# Fitting a minibinder to an acidic helical surface

The binder covers a patch formed mainly by two helices of 5-carboxymethyl-2-hydroxymuconate isomerase from Methylophaga. Small and nonpolar residues lie toward one end of this surface, while aspartates and glutamates give it a negative charge.

Target sequence: MPHCIVEYSNTLLDRLSPAELLGTVHDVAEDSGLFVPAHIKSRAQGYDLFILDEKISDFIHVTVRLHQGRSVSQKQHLSSEILQAVSELVLGSVSITVEIVEMDSAAYTKQVFEDEAYGD

Starting minibinder, 68 residues: NYSMEGFSPAEQKRRLKIFQAKVEVYRVVHRLRRAIRNGELSKREEVEARATIAFLYGVADFLQSLTD

Here is the predicted structure of the unmutated complex.
């Protein structure tokens, strides 16, 4: 199951909503066709304390953790599409990085408990 | 993403639901922008999509105001 993890500098919030950032990353993952849409899990975290080069004011770092089985080309395309979409959301001094990380499927464990209202 | 410290569990849940609503509004914006970028809309439809995007940013601003 892919996990989309978005980290950013809190000083960015004057010029970018975390809701817009997270929604954009989630949509790019969904549009890639690599995943079942319901399996995509996305979260965001801001940071008050960080160090960057003095000419760079803010950062955005996106990590997508996914199972084995995608080609290098598929992963490169996904990271490039995320970078492009996130870059369109912000102007000015910002470092944007995207990392695709394969999880070891043999070591990954999952269970889902759904609301009882869906038992029908 | 924003700190939830100092809010009751009920208020934290309310704020999360409002955040998720904003996310859905922005997802519609992103999908409309993608349709424009990909040439999927007629010229008239593109004009209306851009107007709709502007309106949706207003909806997101309203949702933000519920937690300011």
């Amino acid at each position: 199951m892919p996990h989309c993890i978005v980290e950013y500098s809190n000083t960015l919030l004057d010029r970018l909503s975390p809701a817009e950032l997270l929604g954009t990353v989630h949509d790019v993952a969904e549009d890639s066709g690599l995943f079942v849409p319901a399996h995509i899990k996305s979260r965001a975290q801001g940071y008050d304390l960080f160090i960057l080069d003095e000419k760079i004011s803010d950062f955005i770092h996106v990590t997508v953790r996914l199972h084995q089985g995608r080609s290098v080309s598929q992963k490169q395309h996904l990271s490039s599409e995320i970078l492009q979409a996130v870059s369109e959301l912000v102007l000015g001094s910002v470092s944007i990085t995207v990392e695709i990380v394969e999880m070891d499927s043999a070591a990954y464990t999952k269970q889902v408990f759904e609301d009882e209202a869906y038992g029908d | 993403n924003y700190s939830m410290e100092g809010f009751s569990p009920a208020e934290q849940k309310r704020r999360l639901k409002i955040f998720q609503a904003k996310v859905e509004v922005y997802r519609v914006v992103h999908r409309l922008r993608r349709a424009i970028r990909n040439g999927e809309l007629s010229k008239r439809e593109e004009v209306e999509a851009r107007a709709t995007i502007a309106f949706l940013y207003g909806v997101a601003d309203f949702l933000q105001s519920l937690t300011d």

The binder's first helix supplies most of the interface, from F19, which rests on target P18, A19 and L22, to R34 and R37, which pair with target D31 and E88, respectively. All structures and shifts in binding described here come from computation and have not been checked by experiment.

## Round 1: R27N and R31K

Binder R27 and R31 both form salt bridges with target D27 and E30, and R27 also lies against target G23. With asparagine and lysine in their places, predicted affinity is far lower, and no reliable pose emerges. Weakened charge pairing is a likely cause, though the two changes cannot be judged separately.

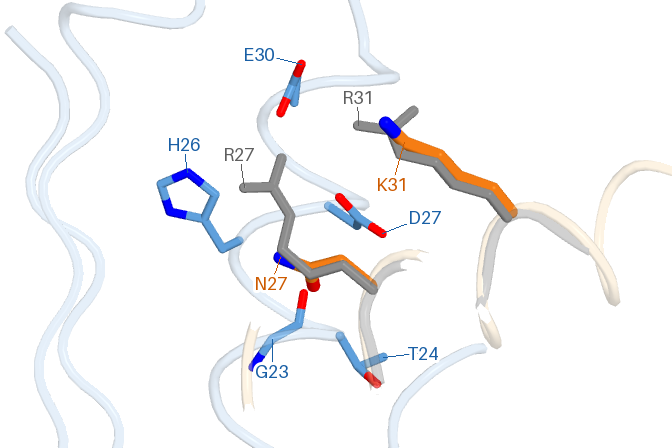
R27N and R31K laid onto the earlier pose, with old side chains gray, new ones orange, and target G23, T24, H26, D27 and E30 blue. Here and below, any dashes link polar atoms that lie close in one sampled model; the text goes by what most predictions agree on, which may be fewer bonds.

## Round 2: R27G

Glycine removes the binder side chain that reaches target G23, D27 and E30. The change is expected to hurt. The binder's placement becomes uncertain, suggesting that this sequence depends on the charge of R27.

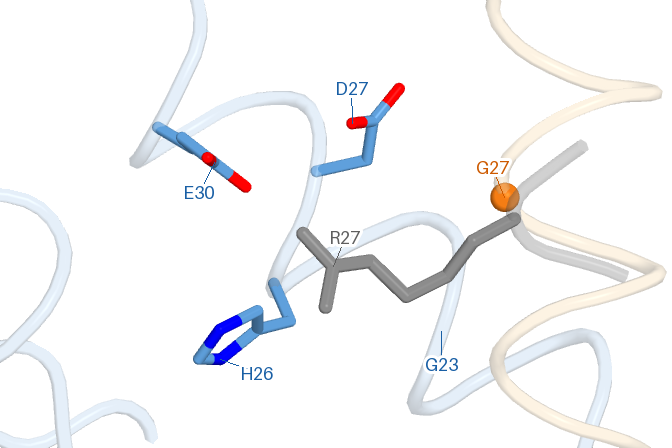
R27G beside target G23, H26, D27 and E30.

## Round 3: H30R

Binder H30, which touches target T24 and hydrogen-bonds to D27, becomes arginine. Predicted affinity is about the same, so the starting design remains the current lead. Arginine pairs with target D27 and hydrogen-bonds to T24 and the backbone of E20 and G23. Binder R31 loses its salt bridges, however, which may cancel the gain.

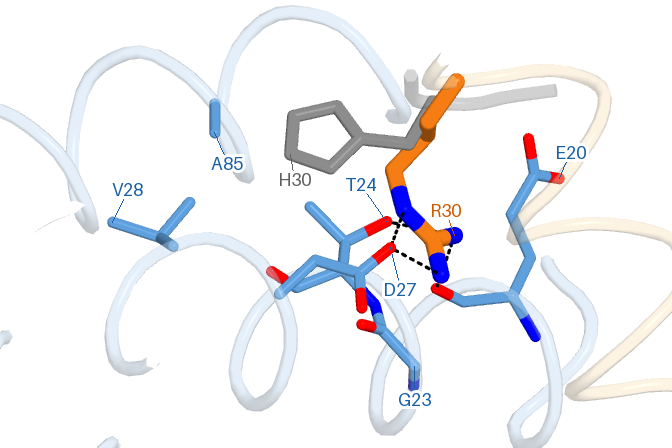
H30R with target E20, G23, T24, D27, V28 and A85.

## Round 4: Y26D and R33F

Binder Y26 covers target S17, A19 and E20, while binder R33 pairs with that same glutamate. Substituting aspartate and phenylalanine is expected to hurt greatly. No dependable pose results, plausibly because an acid replaces the ring beside target E20 just as a positive charge disappears.

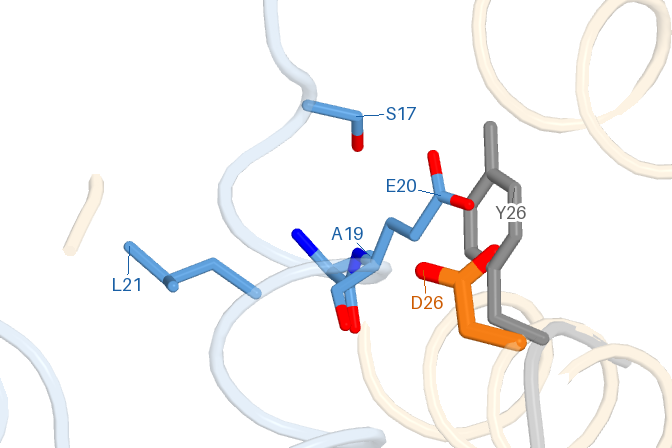
Y26D laid onto the earlier pose, near target S17, A19, E20 and L21.

## Round 5: R27E

This change reverses the charge of the binder arginine bridging target D27 and E30. Predicted affinity is far lower. The new contacts are uncertain, but repulsion between carboxylates would explain why glutamate fares worse than glycine.

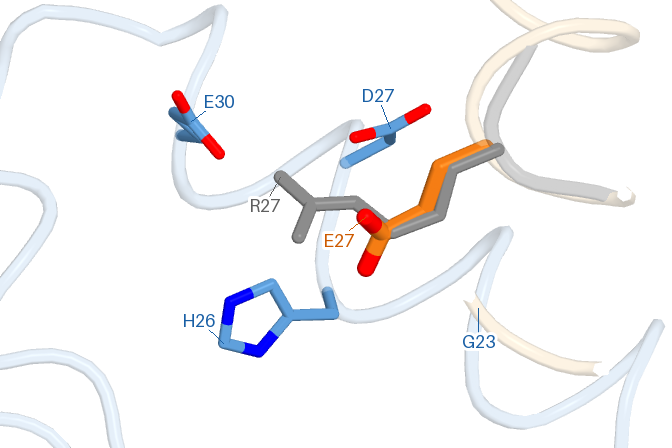
R27E laid onto the earlier pose, near target G23, H26, D27 and E30.

## Round 6: Y26Q and Y57R

Both binder tyrosines touch target E20, and Y57 hydrogen-bonds to it from the second helix. Glutamine and arginine in their places give much lower predicted affinity and no trustworthy pose. Lost aromatic packing may be responsible, although neither change is tested alone.

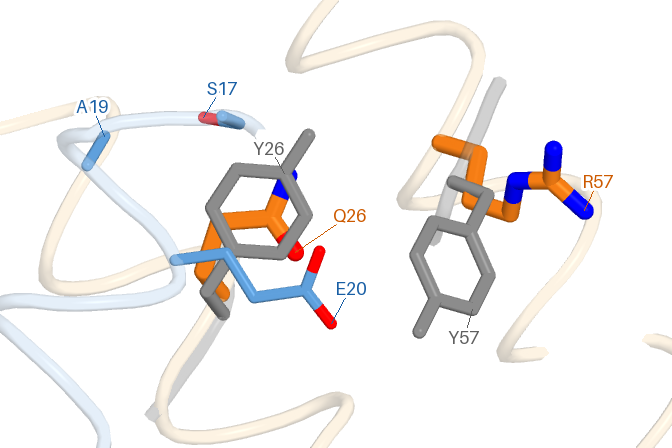
Y26Q and Y57R near target S17, A19 and E20.

## Round 7: R31T

Threonine replaces binder R31, a salt-bridge partner of target D27 and E30. This is expected to hurt, and the complex is poorly defined. A short, neutral side chain presumably cannot supply arginine's reach or charge.

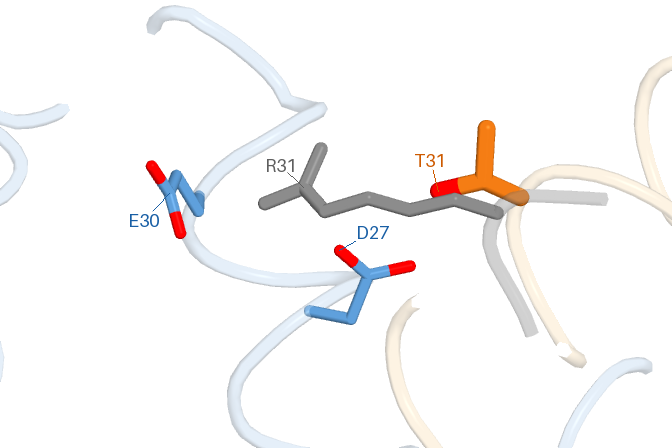
R31T opposite target D27 and E30.

## Round 8: Y57L

Binder Y57, which leans on target E20 and hydrogen-bonds to it, becomes leucine. Predicted affinity is essentially unchanged, and tyrosine stays. Leucine makes no lasting target contact, and binder H30 loses its hydrogen bond to target D27, so these interactions appear dispensable here.

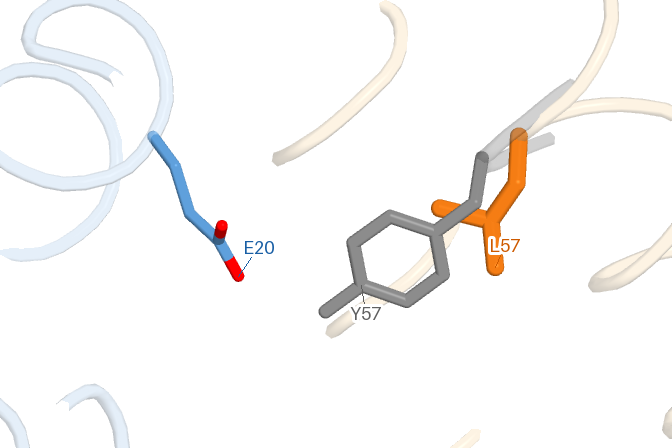
Y57L near target E20.

## Round 9: E24R

Binder E24 sits on the first helix without steadily touching the target. With arginine there, predicted affinity is higher, and the variant becomes the current lead. R24 has no steady partner either, so direct contacts do not explain the gain. Longer-range attraction to the acidic surface might.

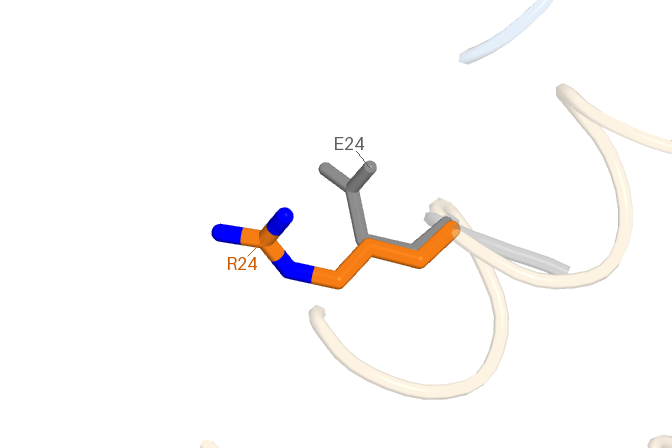
E24R, with no target residue near enough to draw.

## Round 10: R27G

Glycine again replaces binder R27 and its links to target G23, D27 and E30, now with binder R24 present. The change is expected to help greatly and is carried forward.

G27 only grazes target G23 and D27, but binder V23 now reaches target L22 and G23, and binder H30 reaches target V28. Meanwhile binder Y26 leaves target S17, and binder R31 loses its bridge to target E30. Removing bulk probably lets the helices nest more closely. Only E24R distinguishes this from round 2, so its added positive charge may make that of R27 expendable.

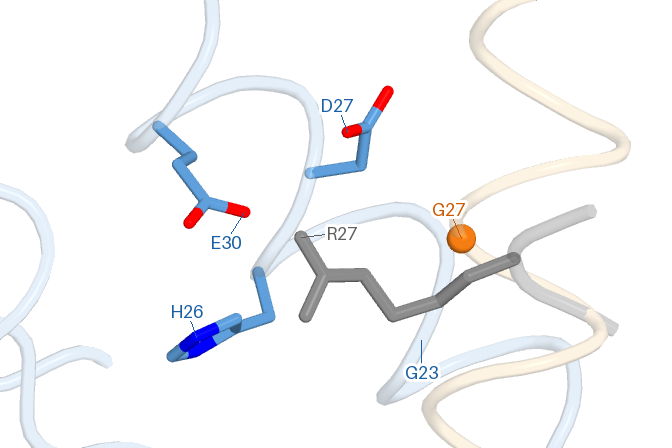
R27G facing target G23, H26, D27 and E30.

## Round 11: H30F

Binder H30 now lies against target T24, D27 and V28 and hydrogen-bonds to D27. Phenylalanine gives lower predicted affinity. Its ring touches the same residues but cannot form the hydrogen bond, and binder V23 loses target L22 and G23. Both polarity and fit may matter in this arrangement.

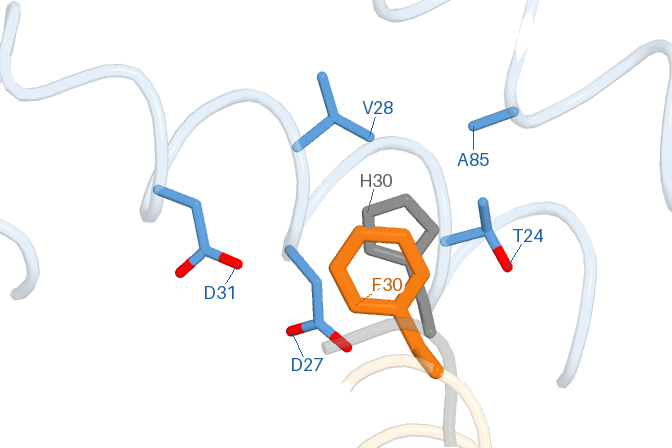
H30F among target T24, D27, V28, D31 and A85.

## Round 12: Y26R

Arginine replaces the binder tyrosine resting on target A19 and E20. Predicted affinity is far lower, with no reliable pose. Although arginine could pair with the glutamate, the position seems to need the broad ring, consistent with rounds 4 and 6.

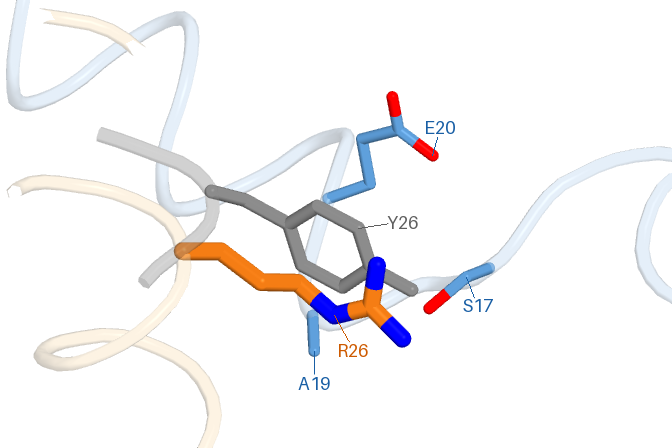
Y26R near target S17, A19 and E20.

## Round 13: K22M and R33K

Binder K22 touches target A19, and binder R33 pairs with target E20. Changing them to methionine and lysine is expected to help, and both enter the current lead. M22 keeps the alanine contact, while K33 has no lasting target partner. Methionine may better suit alanine's nonpolar methyl group, but the credit belongs to the pair.

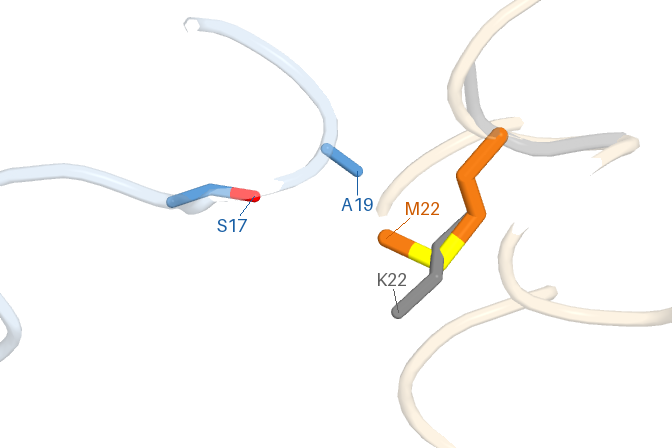
K22M beside target S17 and A19.

## Round 14: R37K

Binder R37, which lies along target Q84 and pairs with E88, becomes lysine. Predicted affinity holds about level, and arginine is retained. Lysine keeps the salt bridge without the Q84 contact, suggesting that charge is the main contribution.

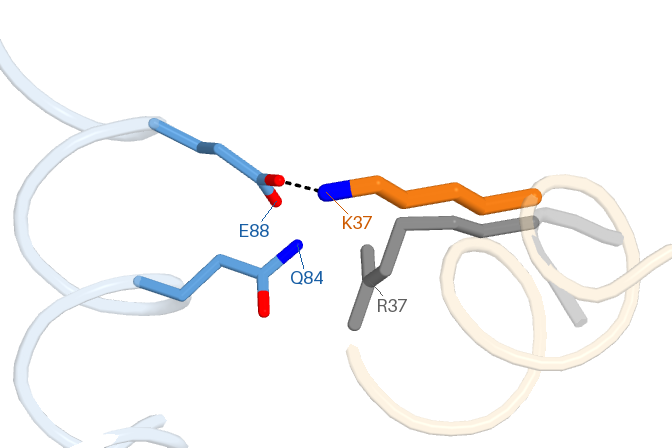
R37K with target Q84 and E88.

## Round 15: G27R

Binder G27, which only brushes target G23 and D27, returns to arginine. Predicted affinity is lower. Salt bridges to target D27 and E30 reappear, but binder V23 loses target L22 and G23, and binder H30 loses target V28. In the current lead, close packing apparently outweighs those ion pairs.

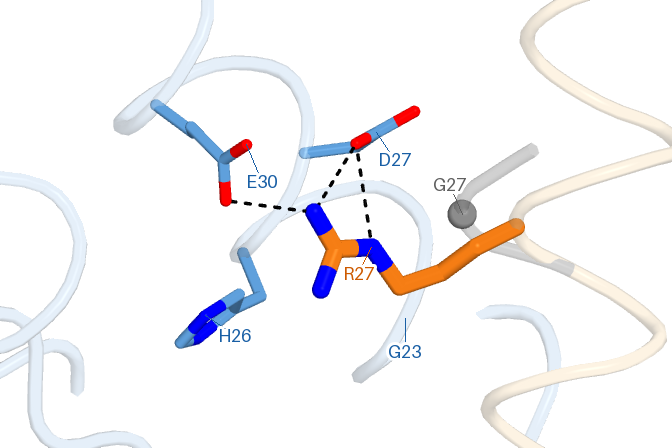
G27R against target G23, H26, D27 and E30.

## Round 16: V23M

Binder V23 nestles against target A19, L22 and G23. Lengthening it to methionine is expected to hurt. M23 keeps these partners and binder Y2 gains target A19, but binder F19 loses target P18, A19 and L22. The larger side chain probably crowds the phenylalanine off its patch.

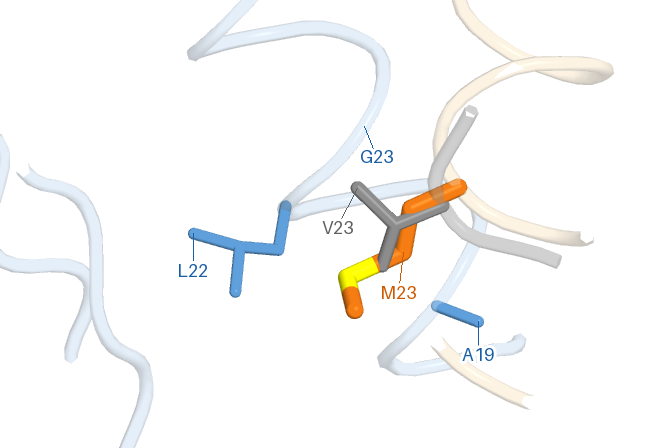
V23M beside target A19, L22 and G23.

## Round 17: G27R and A54V

Arginine replaces binder G27, close to target G23 and D27, while valine replaces A54, a second-helix binder residue with no steady target contact. The pair gives lower predicted affinity. V54 gains no partner, and R27 recovers its salt bridges as binder V23 loses target L22 and G23 and binder H30 loses target T24. The resemblance to round 15 points to arginine's bulk.

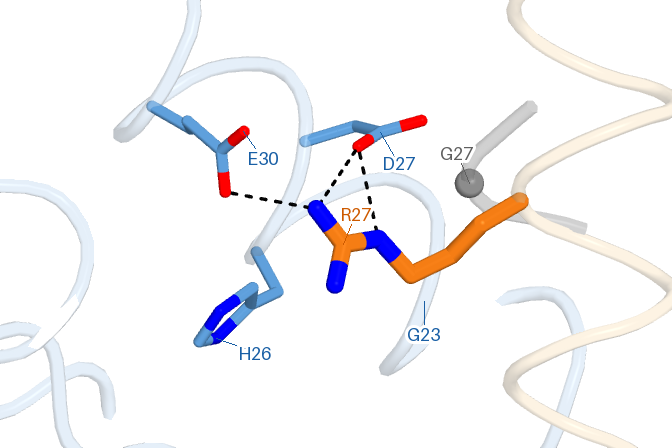
G27R near target G23, H26, D27 and E30.

## Round 18: Y2N and G27R

Binder Y2, a loop residue without a steady target partner, becomes asparagine, and arginine again replaces the glycine skimming target G23 and D27. Together they are expected to hurt. N2 does not engage the target, while R27 restores its salt bridges and binder V23 and H30 lose the same packing as in round 17. Arginine is again the likelier cause.

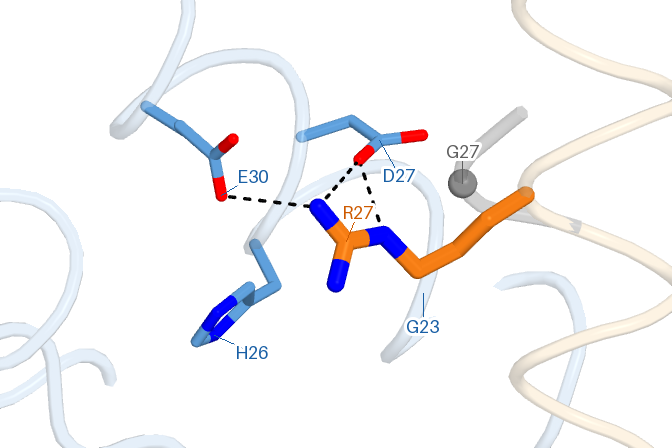
G27R with target G23, H26, D27 and E30.

## The final design

The best design comes from round 13 and carries K22M, E24R, R27G and R33K. Its predicted affinity is far higher than that of the starting design.

Final sequence: NYSMEGFSPAEQKRRLKIFQAMVRVYGVVHRLKRAIRNGELSKREEVEARATIAFLYGVADFLQSLTD

In its confidently modelled interface, binder R24 forms a salt bridge with target E30, a former partner of binder R27. Binder R31 pairs with target D27 and D31, and binder R34 with target D31 and E81.

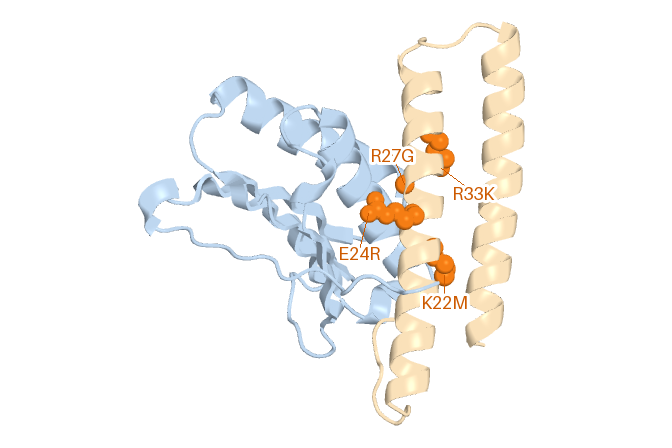
The final complex, with the target pale blue, the binder pale orange and side chains that differ from the start as orange spheres.

## What this target wants from a binder

The predictions favor a closely fitting helix bordered by positive charge. Around target A19, they favor binder F19, a compact V23 and the aromatic Y26, with M22 supported only in combination with K33. Glycine suits binder position 27 once R24 is present, and position 30 prefers a side chain that can hydrogen-bond as well as pack. Binder R24, R31, R34 and R37 meet the target's acids, with lysine serving about equally at 37.

The predictions disfavor an acid at binder position 27, replacing the ring at 26, a short neutral residue at 31, and added bulk at 23 or 27 in the closely packed interface, even when that bulk brings salt bridges.